The target is an ImmA/IrrE family metallo-endopeptidase from Listeria.

Target sequence: MDYGKIKKSVTDLIEKCGSSDPFKIAKYLGCNIIYAELSEENFAFKVNSNRCTTIVLNTNKSEDEHRYSCAHEILHVLFHKGLNTPFLRKQVDGLGIPRMEKEANFGAFVMLTANLDADCLSYYTKSQLLRAVGLSSEFECFIERDFLD

Starting minibinder: DVVDKILKLLKKHGFPVSREELERYLKDHPDADFDVEEEVIRSGDNRFKILFFSLKDSKEEATLVVLEEIDDSGEKRFSVVLFDADGEEEEQ

In silico complex, binder last:
């Protein structure tokens, strides 16, 4: 995993787009966003076609969860091209979280915290981080250790 | 006749979208032609089948997306979304 490369790419993208808002970044990249009712374990997924990438968000989730899910899928657009790797609630089953999902989760937190003071962020606990981005404790397992170090 | 053509394809693929529902989505595109693409995605124990109908109209472009999720219990969920050339969802 090259979290330094991911952080730089996300930071550069935010600068180019002029926003850290995942919905604006998705639009800047030419992605479509649609909402569909999915089962509770599915937050989102992306699907590629010959024409474009479409990000499907589960309509049953909160706005903050939509923002996180959109950011997560943008990372798949940037680093996992050609793969359709859905974002699932329960990614941890005996084998741990897959590397691609860890990369997407890391980049999503970089994107969602880009508007926060970096010096203040270094003092955050996982709980404080989740509160700052509007996510429940359910998302604690998606915070990669390298993000807060 | 775009409704009839799309409905025929949806029936072939097993999507239970009614004619009335489809007419509502396509009301602003009555004479469109289209291209269709199919994608199948597996997500853990869930499967997704998605059809993209790229509507070609002299006035504007739009895409009708029809989505089926089959969860691990075998239950199906269906969604239909229409969005315009700017990527904005037009209505449900």

Every structure and binding effect described here comes from prediction rather than measurement.

## Step 1: Leu67

Does isoleucine in place of the binder's Leu67 leave binding unchanged? No, predicted binding goes up, and this design becomes the baseline.

Both side chains reach from the binder's third strand to the target's Phe45. Isoleucine branches closer to the backbone, which generally suits strands and may help here. The contacts alone don't explain the gain, as the binder's Ile50 and Ser79 actually lose some packing.

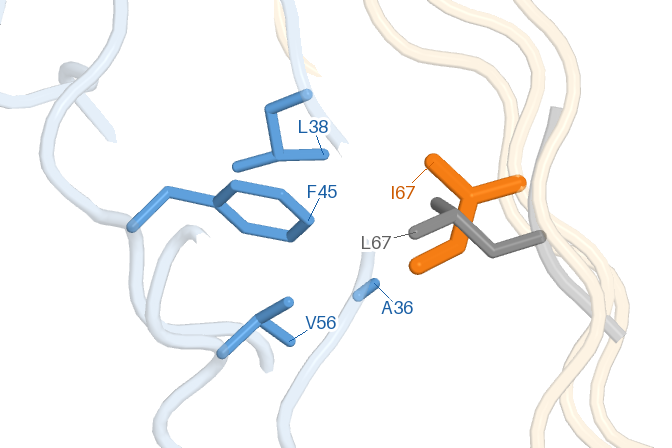
Isoleucine (orange) in place of Leu67 (gray), with the target's Phe45 and Val56 in blue. In every panel, a dashed line is a polar contact in that particular model; the description keeps to bonds found in a majority of the models.

## Step 2: Glu69 and Phe83

In what direction, if any, would leucine in place of Glu69 and arginine in place of Phe83 move binding? Sharply downward, by prediction, so the baseline stays.

Glu69 hydrogen-bonds to the target's Ser39, which a leucine side chain cannot do. Phe83 lies against the target's Asn32 and Ile34, where a charge may be unwelcome. The new complex can't be modelled reliably, and either swap could be responsible.

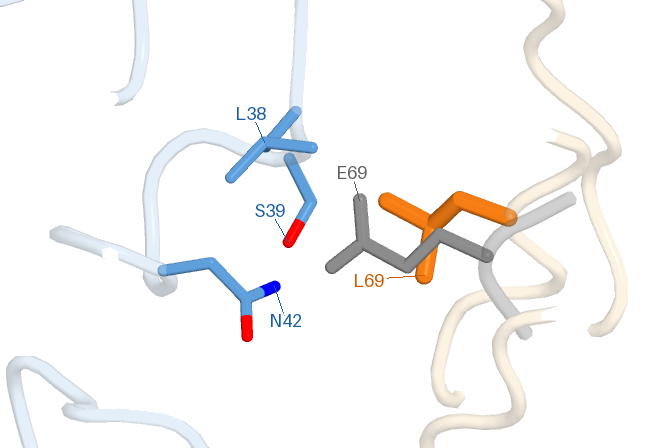
Leucine in place of Glu69, with the target's Leu38, Ser39 and Asn42.

## Step 3: Ile41 and Asp45

Do glutamine in place of Ile41 and serine in place of Asp45 undermine what the baseline does well? Yes, predicted binding falls, and the pair is dropped.

Ile41, on the first strand, nestles against the target's Phe45, Val47, Asn84 and Pro86. Glutamine keeps only Asn84, suggesting that a polar amide fits this largely oily patch poorly. Loop position 45 has no lasting contact either way, though this step can't separate the swaps.

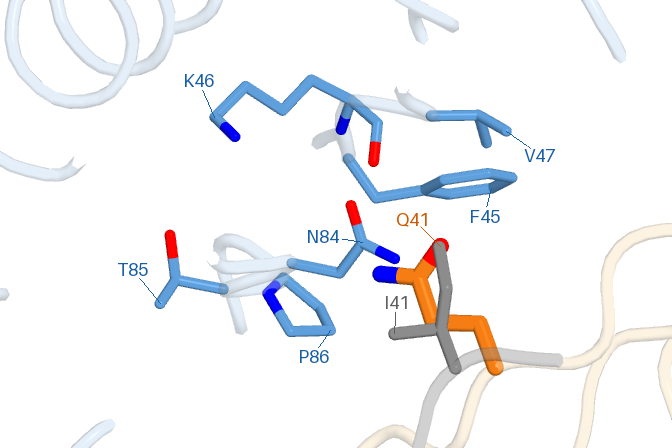
Glutamine in place of Ile41, with the target's Phe45, Val47 and Asn84.

## Step 4: Ile41 and Val65

Is binding unchanged with glutamine in place of Ile41 and isoleucine in place of Val65? No, it is predicted to drop steeply, and the baseline stands.

Val65, on the third strand, touches the target's Ile34. Enlarging it while making position 41 polar may disturb two hydrophobic contacts at once, but there is no trustworthy model of the complex to show this.

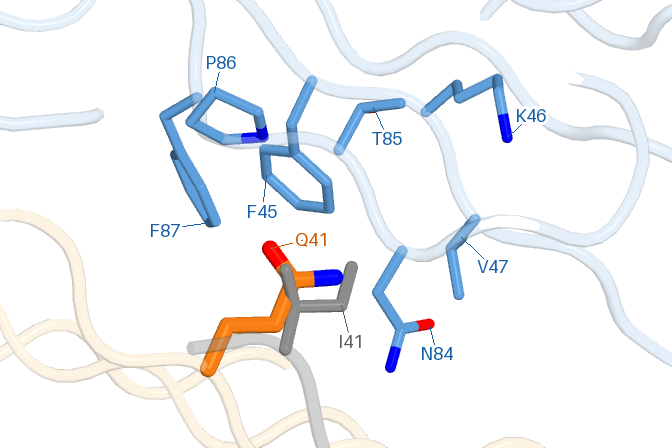
Glutamine in place of Ile41, with the target's Phe45, Val47 and Phe87.

## Step 5: Ile41 alone

Which way, if any, does glutamine in place of Ile41 move binding by itself? Downward in the prediction, so isoleucine stays.

Glutamine holds on to the target's Phe45 and Asn84 but loses Val47 and Pro86. A new hydrogen bond from the binder's Asn46 to the target's Ser39 apparently can't compensate. The drop is smaller than in step 4, suggesting that the swap at 65 adds harm there.

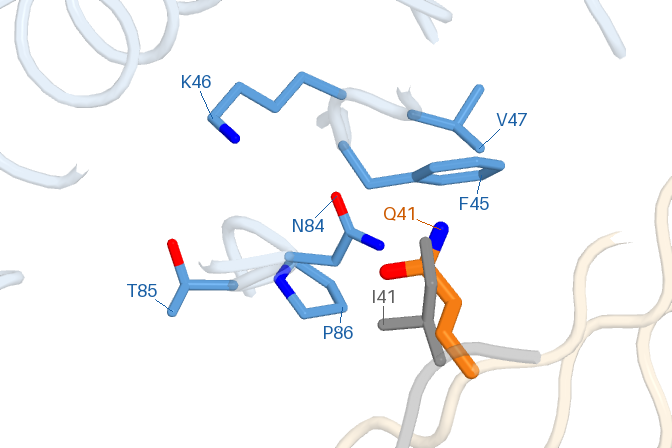
Glutamine in place of Ile41, with the target's Phe45, Val47 and Pro86.

## Step 6: Ile41 and Asp72

Do alanine in place of Ile41 and glutamate in place of Asp72 weaken the baseline's hold? Yes, modelled binding is far weaker, and neither is kept.

Alanine loses all of isoleucine's partners and touches the target's Phe87 instead, probably being too small to cover the patch. In the binder's loop, Glu72 escapes the like-charge encounter that Asp72 has with the target's Glu41, but any benefit is hidden in the combined result.

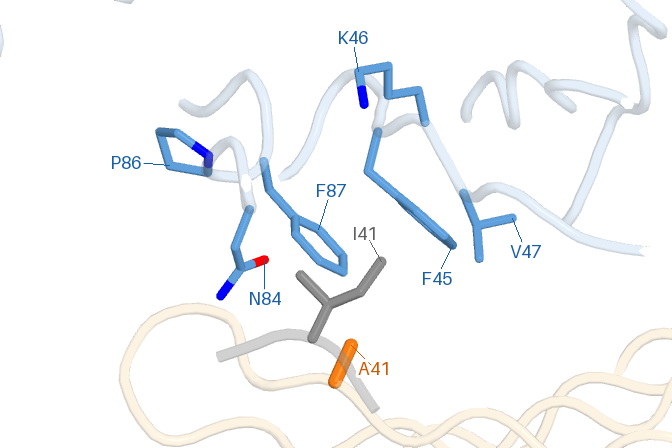
Alanine in place of Ile41, with the target's Phe45, Val47 and Phe87.

## Step 7: Asp45 and Glu89

Do serine in place of Asp45 and isoleucine in place of Glu89 leave binding where it is? No, predicted binding rises, and both join the baseline.

Neither loop position holds a steady contact before or after. Elsewhere, the binder's Ile67 now meets the target's Val56, and the binder's Glu88 rests on the target's Ile34 and hydrogen-bonds to its Tyr35 backbone. Shedding two negative charges may help the binder settle, though neither swap can claim the credit alone.

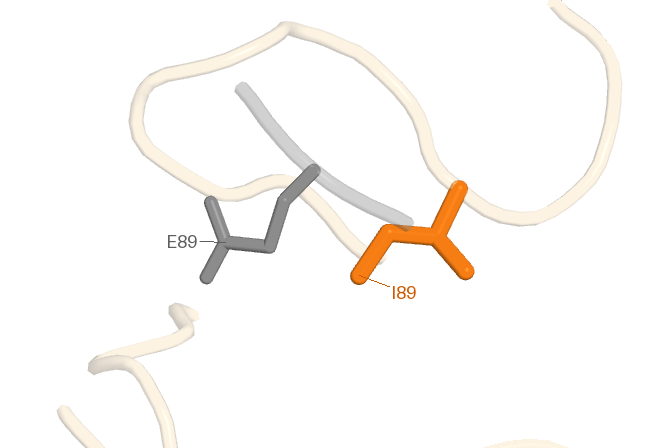
Isoleucine in place of Glu89, with the old binder overlaid on the new pose and no target residue close enough to draw.

## Step 8: Asn46 and Ser54

In what direction, if any, would tyrosine in place of Asn46 and isoleucine in place of Ser54 take binding? Upward, by prediction, and both are carried forward.

The two sit at opposite ends of the second strand. Position 46 trades a hydrogen bond to the target's Glu41 for packing against its Leu88. Ile54 leans on the target's Asn50, which serine only grazes, and the binder's Glu61 gains a hydrogen bond there too. The larger side chains plausibly bury more surface, but their separate shares are unknown.

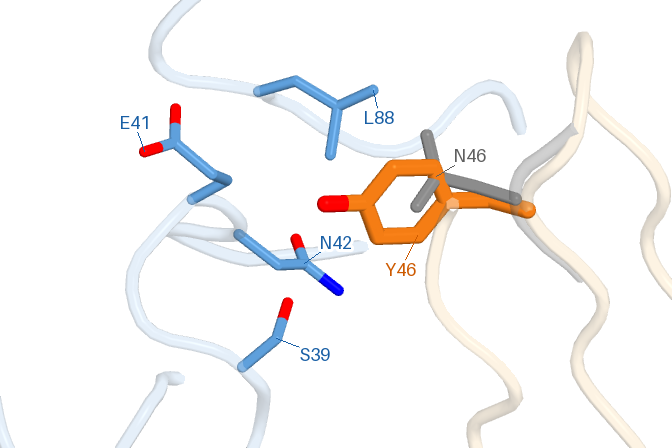
Tyrosine in place of Asn46, with the target's Glu41 and Leu88.

## Step 9: Ile41 revisited

Does glutamine in place of Ile41 undermine this updated baseline? Yes, predicted binding suffers badly, and the swap is discarded.

Glutamine still touches the target's Phe45 and Asn84 and even hydrogen-bonds to its Lys46 backbone. But it again loses the target's Val47, while the binder's Ile67 leaves the target's Val56 for Phe45. An added hydrogen bond seems a poor trade for well-fitted hydrophobic packing.

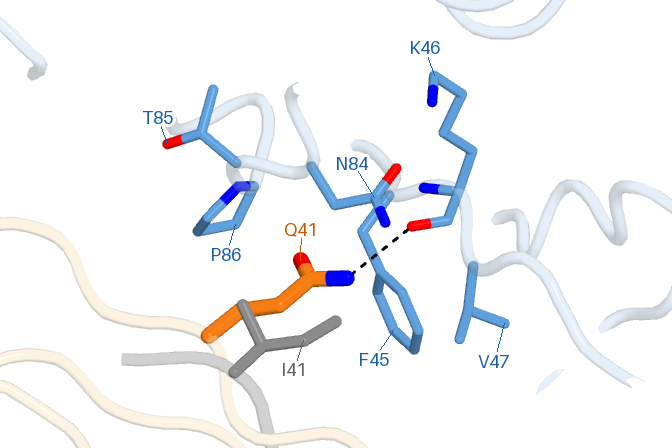
Glutamine in place of Ile41, with the target's Phe45, Lys46 and Val47.

## Step 10: Ile41 and Val65 revisited

Does binding stay the same with glutamine in place of Ile41 and leucine in place of Val65? No, computed binding falls a long way, so the baseline holds.

Gln41 bonds to the target's Lys46 backbone but loses both its Phe45 and Val47. Leu65 only brushes the target, much as valine does. The binder's Glu37 also loses its hydrogen bonds to the target's Ser49 and Asn50, suggesting that the disturbance spreads along the first strand.

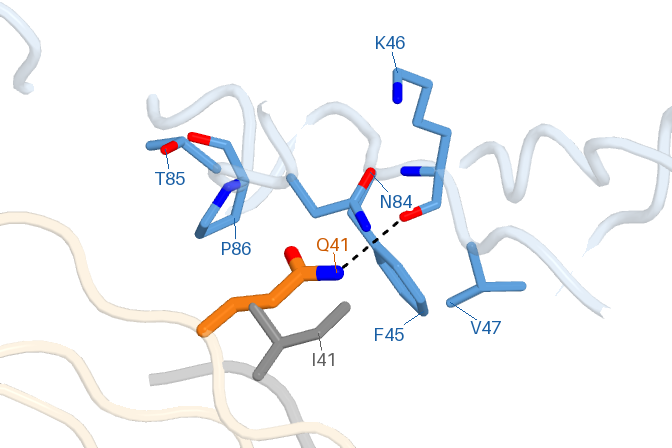
Glutamine in place of Ile41, with the target's Lys46, Val47 and Asn84.

## Step 11: Asp86

Where, if anywhere, does glutamate in place of Asp86 move binding? The prediction stays about level, and the baseline keeps aspartate.

This loop residue only skims the target's Lys27, and glutamate makes no lasting contact. Keeping the same charge at the fringe of the interface probably gives the target little to notice.

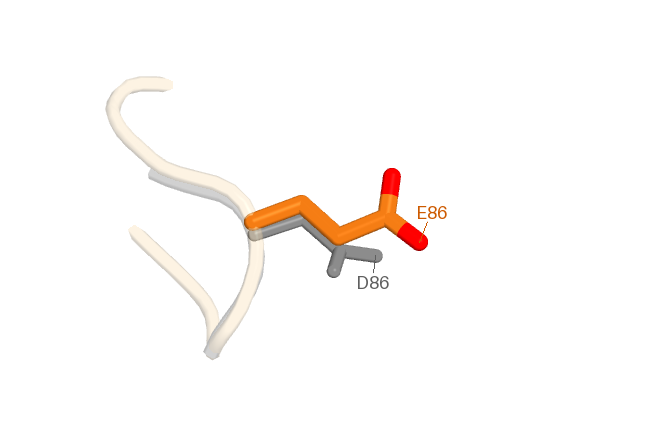
Glutamate in place of Asp86, with no target residue near enough to show.

## Step 12: Arg77

Does histidine in place of Arg77 undercut the baseline? No, predicted binding roughly keeps pace, though the swap isn't adopted.

From the fourth strand, either side chain lies against the target's Leu38 and Ser39. This suggests that the position contributes mainly a packing surface, with little need for arginine's positive charge.

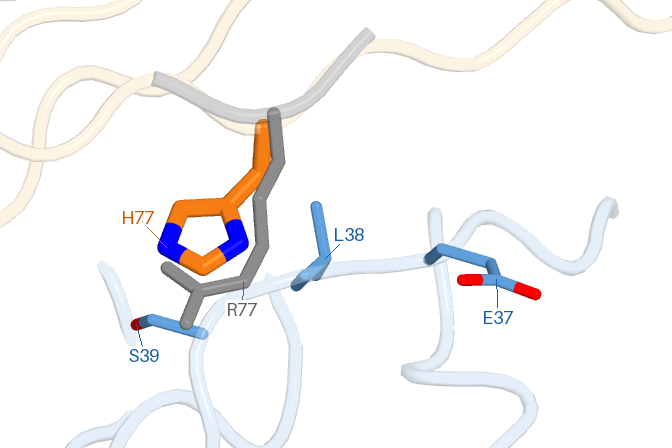
Histidine in place of Arg77, with the target's Glu37, Leu38 and Ser39.

## Step 13: Ile50 and Phe52

Do threonine in place of Ile50 and alanine in place of Phe52 leave binding unchanged? No, predicted binding goes down, and both are set aside.

On the second strand, Thr50 still meets the target's Phe45, though with a more polar surface. Phe52 covers the target's Val47 and Ser49, whereas alanine hardly reaches Val47. The binder shifts, and its Glu37 loses its hydrogen bonds to the target. Reduced hydrophobic cover is a likely cause, through either swap or both.

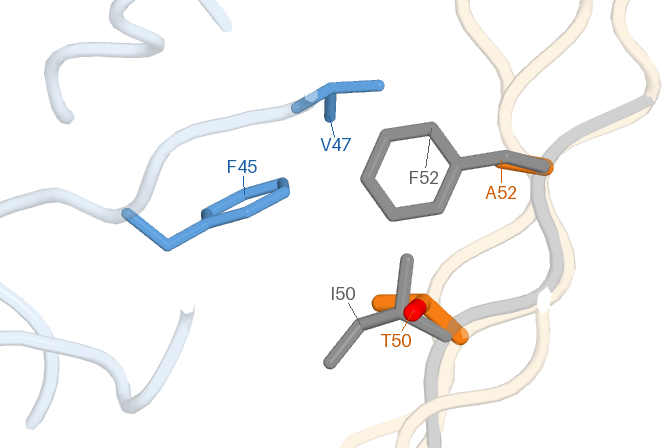
Threonine and alanine in place of Ile50 and Phe52, with the target's Phe45 and Val47 and the old binder overlaid on the new pose.

## Step 14: Phe83

In what direction, if any, would asparagine in place of Phe83 move binding? Steeply downward in the model, so phenylalanine stays.

The fourth-strand ring spans the target's Asn32 and Ile34, while asparagine reaches only Ile34. The binder's Ile54 and Glu61 also let go of the target's Asn50. A broad nonpolar side chain here appears to help seat this side of the sheet, which also fits step 2.

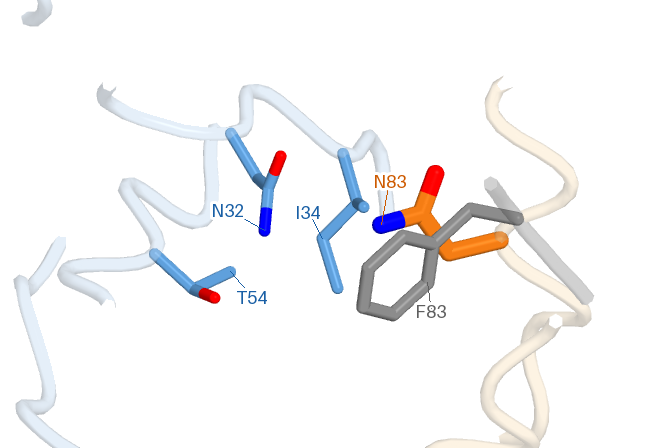
Asparagine in place of Phe83, with the target's Asn32, Ile34 and Thr54.

## Step 15: Ile41 and Arg77

Do glutamine in place of Ile41 and histidine in place of Arg77 undermine the baseline? Yes, predicted binding is much weaker, and neither is kept.

Gln41 again gives up the target's Phe45 and Val47 while bonding to its Lys46 backbone. His77 keeps the target's Ser39 but loses Leu38. Since histidine alone is about neutral and glutamine alone is very costly on this baseline, glutamine is the likely cause.

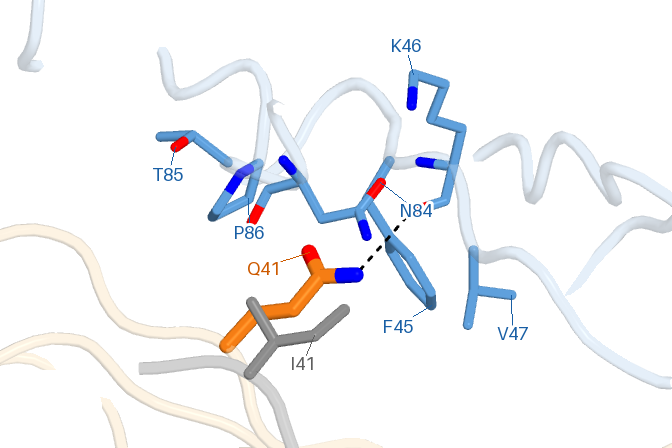
Glutamine in place of Ile41, with the target's Phe45, Lys46 and Val47.

## What this target wants

The best design overall is the baseline from step 8, carrying Ser45, Tyr46, Ile54, Ile67 and Ile89. It is predicted to bind far better than the starting design.

Final sequence: DVVDKILKLLKKHGFPVSREELERYLKDHPDADFDVEEEVIRSGSYRFKILFFILKDSKEEATLVVIEEIDDSGEKRFSVVLFDADGEIEEQ

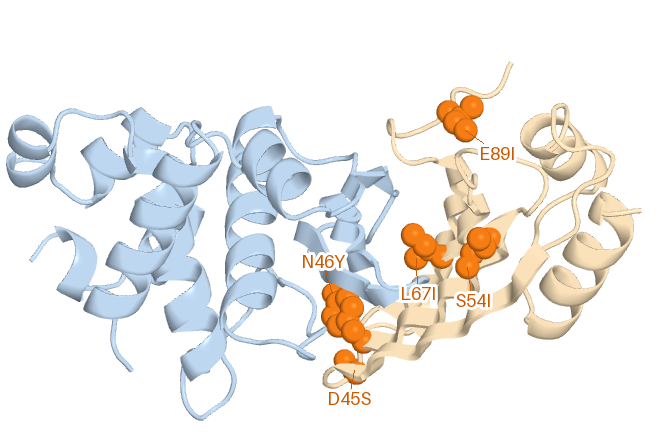
The whole final complex, with the target pale blue, the binder pale orange and the changed side chains as orange spheres.

The predictions favor a binder sheet that lays hydrophobic side chains over the target's Phe45, Val47 and Ile34. The clearest cases are the binder's branched Ile41 and aromatic Phe83, with Ile50 and Phe52 supported as a pair. Isoleucine is preferred to leucine at 67.

Around that core, the favored design keeps hydrogen bonds from the binder's Glu37 and Glu69, though neither is tested alone. It adds bulk with Tyr46 and Ile54 together, and sheds loop charge with Ser45 and Ile89 together. Binder position 77 accepts arginine or histidine, and 86 takes either acidic residue.

Above all, the predictions argue against making the binder's core contacts smaller or more polar, even when that buys a new hydrogen bond.